# Reading a Binder Interface: LolA and a Two-Helix Minibinder

The target is LolA, the outer membrane lipoprotein carrier protein, from Umboniibacter; the chain shown may be one domain of it. LolA ferries lipoproteins across the periplasm of Gram-negative bacteria. Every structure and every binding outcome here is computed by a model, not measured.

Target sequence: MIKWLASVVGPLLLLLPSAHADEALERVKDTLASTAESYGVFEQSKTIASLSRPLNASGKFLFEQHRGVVWLTEEPFLSQQCWTADSTSSSSASYWVSAIFAGDFAKLSRFFEVTAQWQDEAWKIRLVPLNEAVAAVISAVEVSGSQHLERIVYREVGGHSTEIKLRVLAERPDINWTSCP

Starting design, a 74-residue minibinder: MSEAEETLEDFLKYLESYLKAMKNKEYRPSMAGFIAEDLYELYVPMKRYMIKNGLENSKLAERFIKLFEEFKKL

Co-folded model of the target and the binder:
Amino acid sequence: MIKWLASVVGPLLLLLPSAHADEALERVKDTLASTAESYGVFEQSKTIASLSRPLNASGKFLFEQHRGVVWLTEEPFLSQQCWTADSTSSSSASYWVSAIFAGDFAKLSRFFEVTAQWQDEAWKIRLVPLNEAVAAVISAVEVSGSQHLERIVYREVGGHSTEIKLRVLAERPDINWTSCP
Amino acid sequence: MSEAEETLEDFLKYLESYLKAMKNKEYRPSMAGFIAEDLYELYVPMKRYMIKNGLENSKLAERFIKLFEEFKKL
């Protein structure tokens, strides 16, 4: 009689949902969404499976909540890109980069499976494309940071990967929206 | 080889890897748009870089132009 009651309690405890994953995503969203603007420097490295040496680039960025990102590459090839918050093309860097900076995971979750972890003062987000056109190019995106976005890694189908490291600075770089191509 | 020439060589190898994959039909025709966007994003900056470094009439510049023309055929 007593042995039967103990068996019933055990399986019920295993059915509890993982609330930590949903809480982690909401906390990352709140952390990033609270930033009105940020700016600083970036370092980018593209690794090509068939080549022994990565492609390196560096420059500066400006993020403005509700507006998007200005991305100024200074080395090796001087270039400026403008990734606006109102982009609707999910196969475009504008779409998910601006949403990542903003913590707009509702926008991203329409086209990506989004999972989050928060441990100590650091967070990690994994984005797996749901859209077939995006999935044919990108296998996964990994994003991490603490108070701010600090790292983006995206892996391409075909063996290429890109790592972007970001560092927020106190002083605004000499970049703006008026010189967007 | 100068630092500018090494940099251009590295990026040309990257772009050539895409051209090879596309010629081997490893990408769908709709994917050609993504590769063309990458080439477009690099074409003008790389051209300016070649001019700045006196390389606009070099073999590397010829190689880059031929590579871009190959992408346009896809």

The starting design lays two helices against the target. On binder helix 1, T7, L8 and F11 meet target F77, with T7 and F11 also reaching P76. F11 and Y14 touch target L55, and Y14 extends to K46 and I48. D10 forms a salt bridge with target R53, and K13 rests on L51. On binder helix 2, P45, M46 and Y49 approach F77 from the other side, while M31 meets V137, F34 meets S91 and E41 meets Q81.

Each trial below tests its edits on the incumbent, the best design so far. Try to guess each answer before reading it.

## Trial 1

Verdict on F11→I/Y49→L?

Prediction: Detrimental, by a large margin; the incumbent stays. F11 on helix 1 covers target L55, P76 and F77, and Y49 on helix 2 covers P76 and F77. With both changed, the model finds no placement it trusts. A likely reason is the loss of two aromatic rings from the patch around F77, though the pair can't be separated.

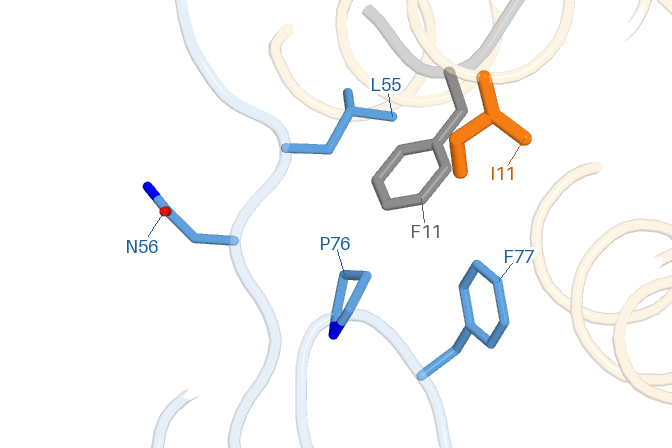
Close-up of F11→I with target residues L55, N56, P76 and F77; the old side chain is gray, the new one orange and the target blue. Each close-up shows one of several predicted models, with close polar atoms joined by dashes; only those that persist from model to model count as bonds in the text.

## Trial 2

Is the L8→Q/F34→M variant worth synthesizing if my goal is tighter binding?

Prediction: No, it probably binds worse, and the incumbent stays. On helix 1, L8 lies against target F77, whereas Q8 only grazes it. On helix 2, M34 keeps F34's contact with S91. The pose shifts, and D10 picks up L55. Polar glutamine probably suits greasy F77 less well than leucine does, but the trial doesn't isolate that edit.

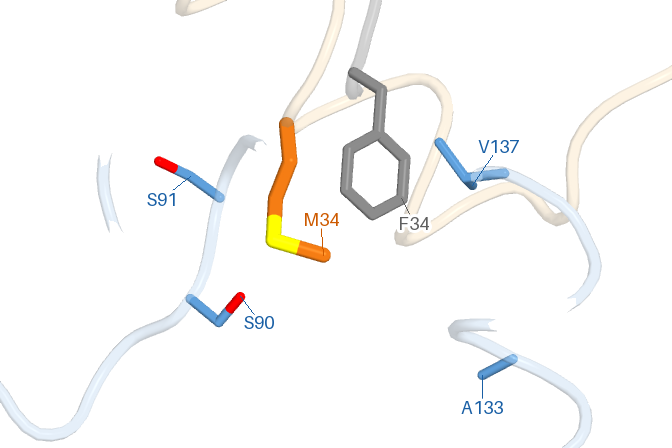
Close-up of F34→M with target residues S90, S91, A133 and V137.

## Trial 3

What is the expected binding outcome of T7→M/F11→L?

Prediction: Probably much diminished binding, so the incumbent is kept. Both residues sit on helix 1: T7 touches target P76 and F77, and F11 touches those two plus L55. The edited pair leaves the model without a dependable pose. Leucine is greasy but not aromatic, which may matter at position 11; the methionine could share the blame.

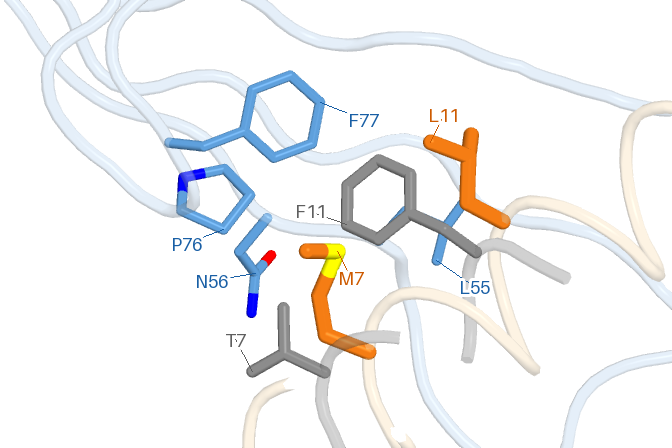
Close-up of T7→M and F11→L with target residues L55, N56, P76 and F77.

## Trial 4

Verdict on F11→D/Y49→H?

Prediction: Detrimental, and heavily so; the incumbent holds. The edits hit the same two aromatics, F11 and Y49, that face target P76 and F77 from the two helices. No reliable pose comes back. A charged aspartate is probably a poor fit for the greasy surface of L55, P76 and F77, while the histidine's share is unknown.

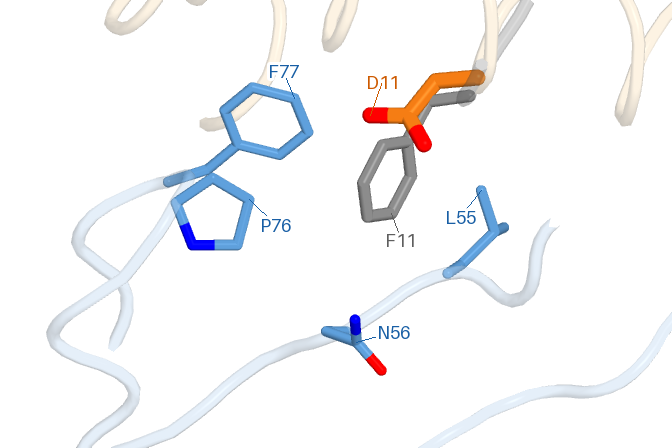
Close-up of F11→D, laid onto the earlier design's pose, with target residues L55, N56, P76 and F77.

## Trial 5

Is the F11→W/Y14→F variant worth synthesizing if my goal is tighter binding?

Prediction: Yes, likely worth it; the variant becomes the incumbent. On helix 1, W11 keeps all of F11's partners: target L55, P76 and F77. F14 likewise keeps Y14's: K46, I48 and L55. The larger aromatic surface of tryptophan may help, but the list of contacts is unchanged and the two edits arrive together.

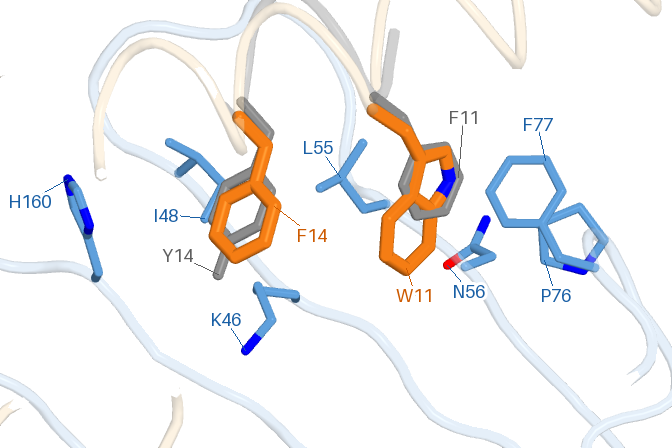
Close-up of F11→W and Y14→F with target residues K46, I48, L55, N56, P76, F77 and H160.

## Trial 6

What is the expected binding outcome of L8→W/D10→E/F14→I/F34→I?

Prediction: Probably much diminished binding; the incumbent remains. Before the edits, helix 1 places L8 on target F77, D10 in a salt bridge with R53, and F14 on K46, I48 and L55. On helix 2, F34 touches S91, S92 and V134. Afterward no pose is trustworthy. Replacing F14's ring with isoleucine is one plausible cause among four.

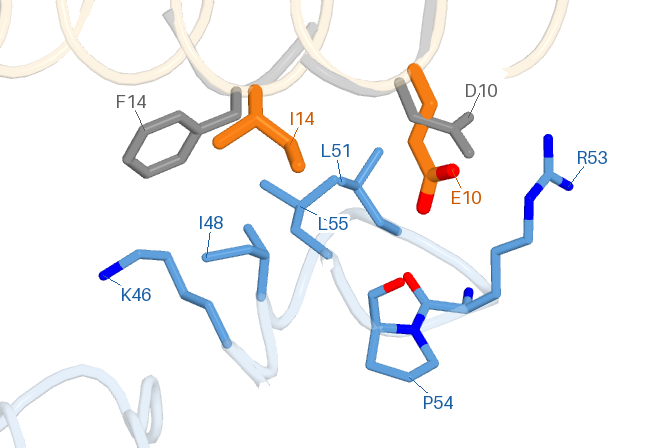
Close-up of D10→E and F14→I, laid onto the earlier design's pose, with target residues K46, I48, L51, R53, P54 and L55.

## Trial 7

Verdict on S30→E/F34→L?

Prediction: Beneficial; this variant is the new incumbent. Both positions are on helix 2. S30 has no steady partner, and E30 just brushes target A133. F34 touches S91, S92 and V134, but L34 holds none of them steadily. Binder R28 now meets A133. The contacts don't explain the gain, since more seem to be lost than won.

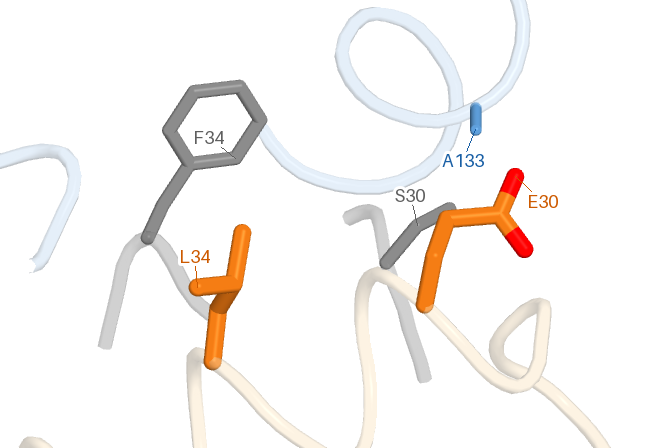
Close-up of S30→E and F34→L, with the old binder laid onto the new pose, and target residue A133.

## Trial 8

Is the T7→Y/S17→I/Y18→R/P45→L variant worth synthesizing if my goal is tighter binding?

Prediction: No, it probably binds far worse, and the incumbent stays. In helix 1, T7 contacts target P76 and F77, S17 skims H160, and Y18 hydrogen-bonds to E156. In helix 2, P45 rests on F77 and S79. The four edits together leave no believable pose. Bulky tyrosine in place of small T7 may crowd the site, but nothing here singles it out.

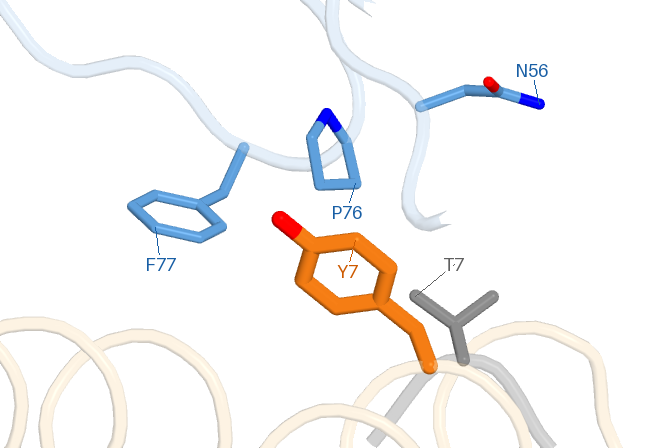
Close-up of T7→Y with target residues N56, P76 and F77.

## Trial 9

What is the expected binding outcome of E6→Q/Y18→R/M22→I/R28→P?

Prediction: Probably improved binding; the variant takes over as incumbent. On helix 1, R18 trades Y18's hydrogen bond to target E156 for a salt bridge, a natural match of opposite charges. Q6 still grazes R53, and position 22 has no steady contact either way. In the loop, P28 gives up R28's salt bridge with E132 but touches A133 and A136. R48 also gains a hydrogen bond to the backbone of L78. Credit belongs to the set.

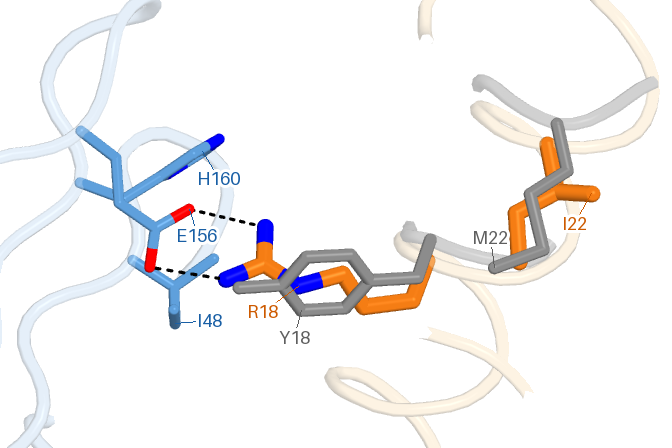
Close-up of Y18→R and M22→I with target residues I48, E156 and H160.

## Trial 10

Verdict on T7→L/P28→W?

Prediction: Detrimental, by a wide margin; the incumbent is retained. L7 on helix 1 still meets target P76 and F77. In the loop, W28 swaps P28's A133 and A136 for V134, V137 and I138. The pose shifts: E30 and M31 lose A133, M31 also loses V134, and L34 finds S92, A93 and W96. Tryptophan's bulk probably disturbs this region, though T7→L comes along with it.

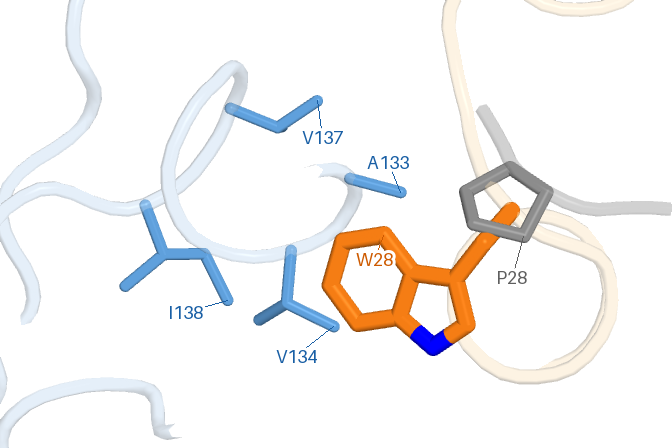
Close-up of P28→W, with the old binder laid onto the new pose, and target residues A133, V134, V137 and I138.

## Trial 11

Is the F14→M/P45→F variant worth synthesizing if my goal is tighter binding?

Prediction: No, it probably binds far worse; the incumbent stays. On helix 1, M14 retains target I48 but drops K46 and L55. On helix 2, F45 retains F77 but drops S79. The pose moves, T7 loses F77, and P28 exchanges A133 and A136 for V134. Losing the aromatic ring at position 14 may contribute, but the edits aren't separated.

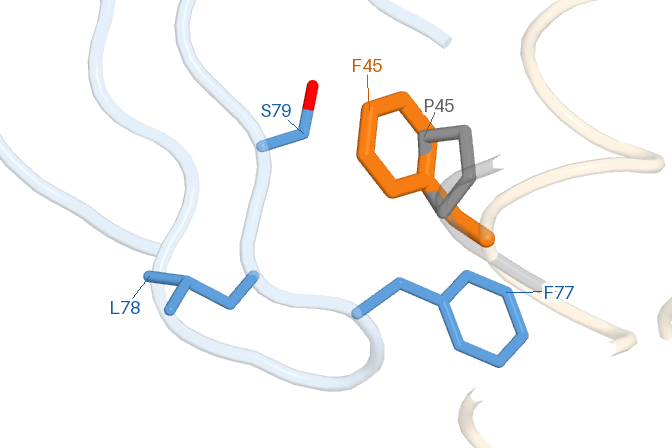
Close-up of P45→F with target residues F77, L78 and S79.

## Trial 12

What is the expected binding outcome of D10→S/F14→Y?

Prediction: Probably unchanged binding, so the incumbent stays. On helix 1, D10's salt bridge with target R53 disappears, and S10 merely grazes L51 and L55. Y14 keeps I48 and L55 but not K46, and R48 loses its hydrogen bond to the backbone of L78. The salt bridge seems to matter less than its charge pairing suggests, unless the tyrosine offsets its loss.

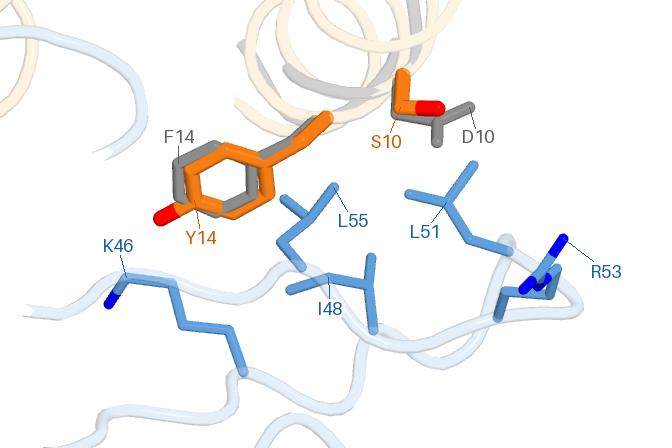
Close-up of D10→S and F14→Y with target residues K46, I48, L51, R53 and L55.

## Trial 13

Verdict on T7→I/W11→Y/F14→Y/L34→I?

Prediction: Neutral; the incumbent is kept. On helix 1, I7 still covers target P76 and F77, and Y14 still covers K46, I48 and L55. Y11 keeps L55, P76 and F77 and adds a hydrogen bond to the backbone of N56. On helix 2, I34 barely reaches S91 and S92. Positions 11 and 14 both remain aromatic, which probably helps preserve the fit.

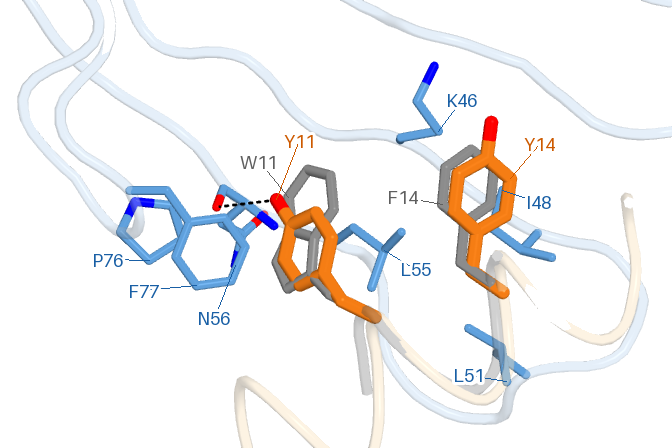
Close-up of W11→Y and F14→Y with target residues K46, I48, L51, L55, N56, P76 and F77.

## Trial 14

Is the W11→Y/F14→Y variant worth synthesizing if my goal is tighter binding?

Prediction: Probably not; binding looks unchanged, and the incumbent stays. These two helix 1 edits appear here without the other two from trial 13. Y11 again holds target L55, P76 and F77 and hydrogen-bonds to the backbone of N56, while Y14 keeps K46, I48 and L55. Tyrosine is aromatic too, so it probably serves much the same role at both positions.

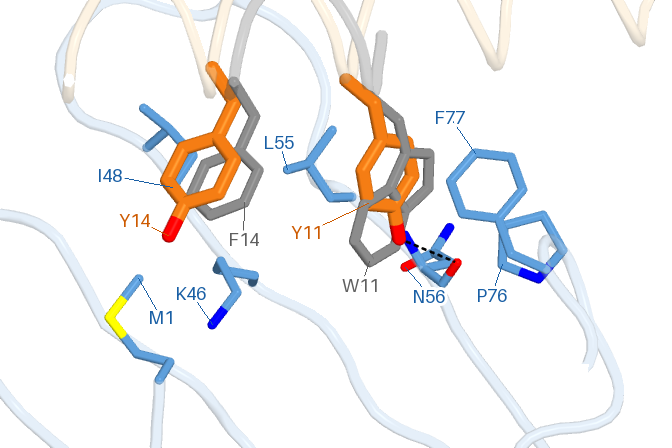
Close-up of W11→Y and F14→Y with target residues M1, K46, I48, L55, N56, P76 and F77.

## Trial 15

What is the expected binding outcome of L34→I/R48→N?

Prediction: Probably unchanged binding; the incumbent remains. Both edits are on helix 2. L34's contact with target S91 goes, as does R48's hydrogen bond to the backbone of L78, and neither new residue finds a steady partner. These two contacts probably carry little weight in the prediction.

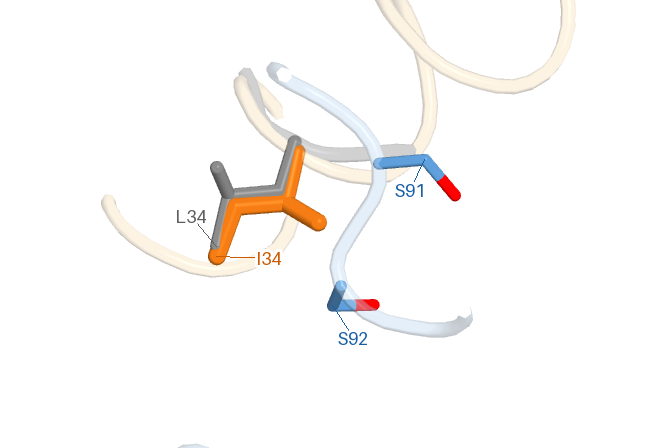
Close-up of L34→I with target residues S91 and S92.

## Trial 16

Verdict on R18→E/M31→N?

Prediction: Detrimental; the incumbent stays. On helix 1, R18's salt bridge with target E156 gives way to a hydrogen bond from E18 to H160. On helix 2, N31 keeps V137 and bonds to the backbone of A133, but loses V134; E30 also loses A133. Placing a negative charge near negative E156 is a likely problem, though polar N31 may be another.

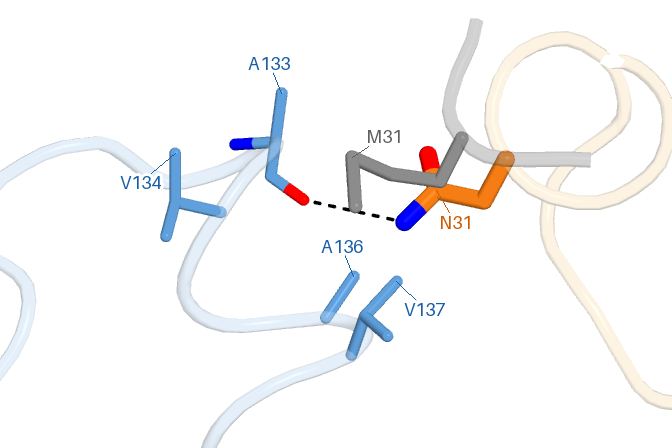
Close-up of M31→N with target residues A133, V134, A136 and V137.

## Trial 17

Is the L34→M/D38→G variant worth synthesizing if my goal is tighter binding?

Prediction: Probably not; binding looks unchanged, so the incumbent is kept. On helix 2, M34 touches target S91 just as L34 does. D38 only brushes S92, and G38 has no steady contact. With so little altered at the interface, a flat result is unsurprising.

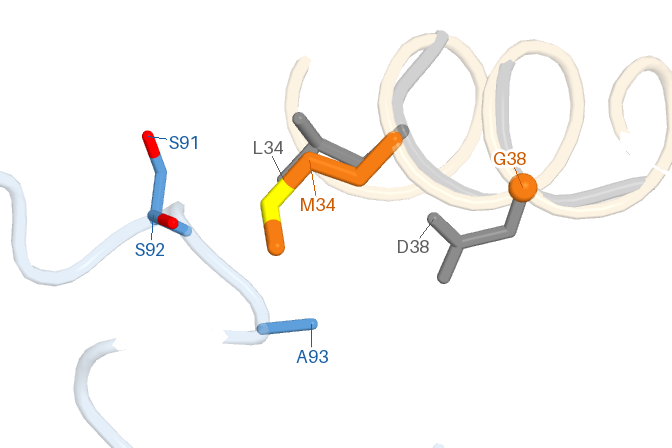
Close-up of L34→M and D38→G with target residues S91, S92 and A93.

## Trial 18

What is the expected binding outcome of W11→F/L42→M/R48→S/Y49→A?

Prediction: Probably diminished binding; the incumbent stays. F11 on helix 1 still meets target L55, P76 and F77. On helix 2, M42 gains a firmer hold on F77, S48 loses the hydrogen bond to L78's backbone, A49 keeps F77 but drops P76, and P45 loses F77. Shrinking Y49 to alanine removes aromatic surface, a likely but unisolated cause.

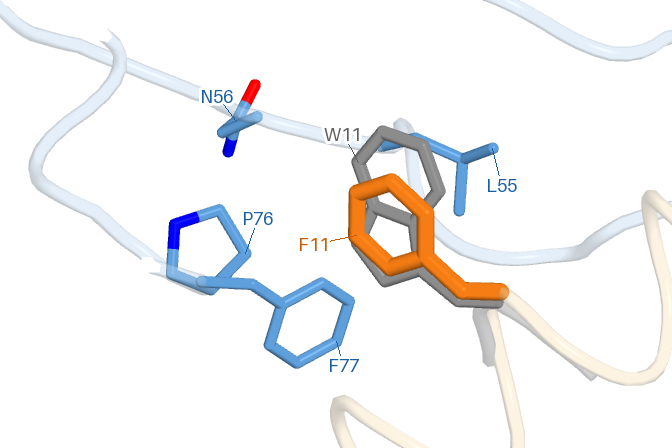
Close-up of W11→F with target residues L55, N56, P76 and F77.

## The overall best

The overall best is the incumbent set in trial 9. It carries E6→Q, F11→W, Y14→F, Y18→R, M22→I, R28→P, S30→E and F34→L, and it is predicted to bind far better than the starting design.

Final design: MSEAEQTLEDWLKFLESRLKAIKNKEYPPEMAGLIAEDLYELYVPMKRYMIKNGLENSKLAERFIKLFEEFKKL

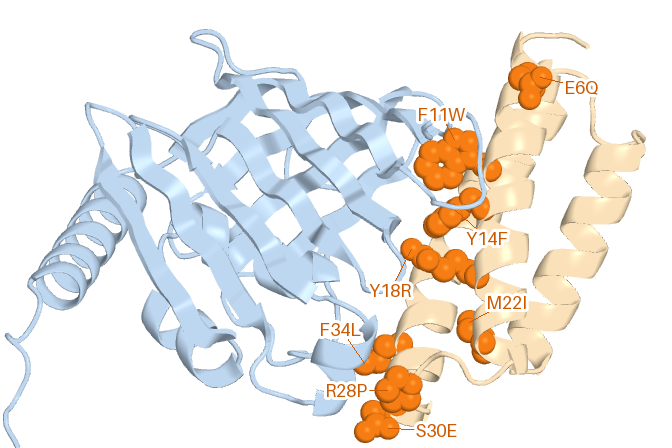
The whole final complex, with the target pale blue, the binder pale orange and the side chains that differ from the start shown as orange spheres.

## What this target wants from a binder

The predictions favor an aromatic grip on target L55, P76 and F77. At binder position 11, tryptophan and tyrosine hold up, while isoleucine, leucine and aspartate each appear in variants that fare far worse. Phenylalanine serves in the start, but returns in a weaker four-edit variant. Position 14 also favors an aromatic: phenylalanine or tyrosine keeps its place on I48 and L55, and the variants with isoleucine or methionine fall well behind. Y49 looks worth keeping, since every variant that replaces it does worse, always in company.

Around this core, T7 and P45 are best left alone, although isoleucine at 7 is tolerated in one neutral set. Leucine at position 8 seems a sensible partner for F77. Near target E156, a positive residue at 18 is favored and a negative one looks risky. Against A133, V134 and V137, the predictions favor greasy M31 and compact P28, and caution against a bulky tryptophan at 28.

Other positions look forgiving. Position 34 accepts leucine, isoleucine or methionine in neutral variants, and the polar contacts made by D10 and R48 can be lost without a clear predicted cost. Most edits were tried together, so these lessons are leads to test one at a time.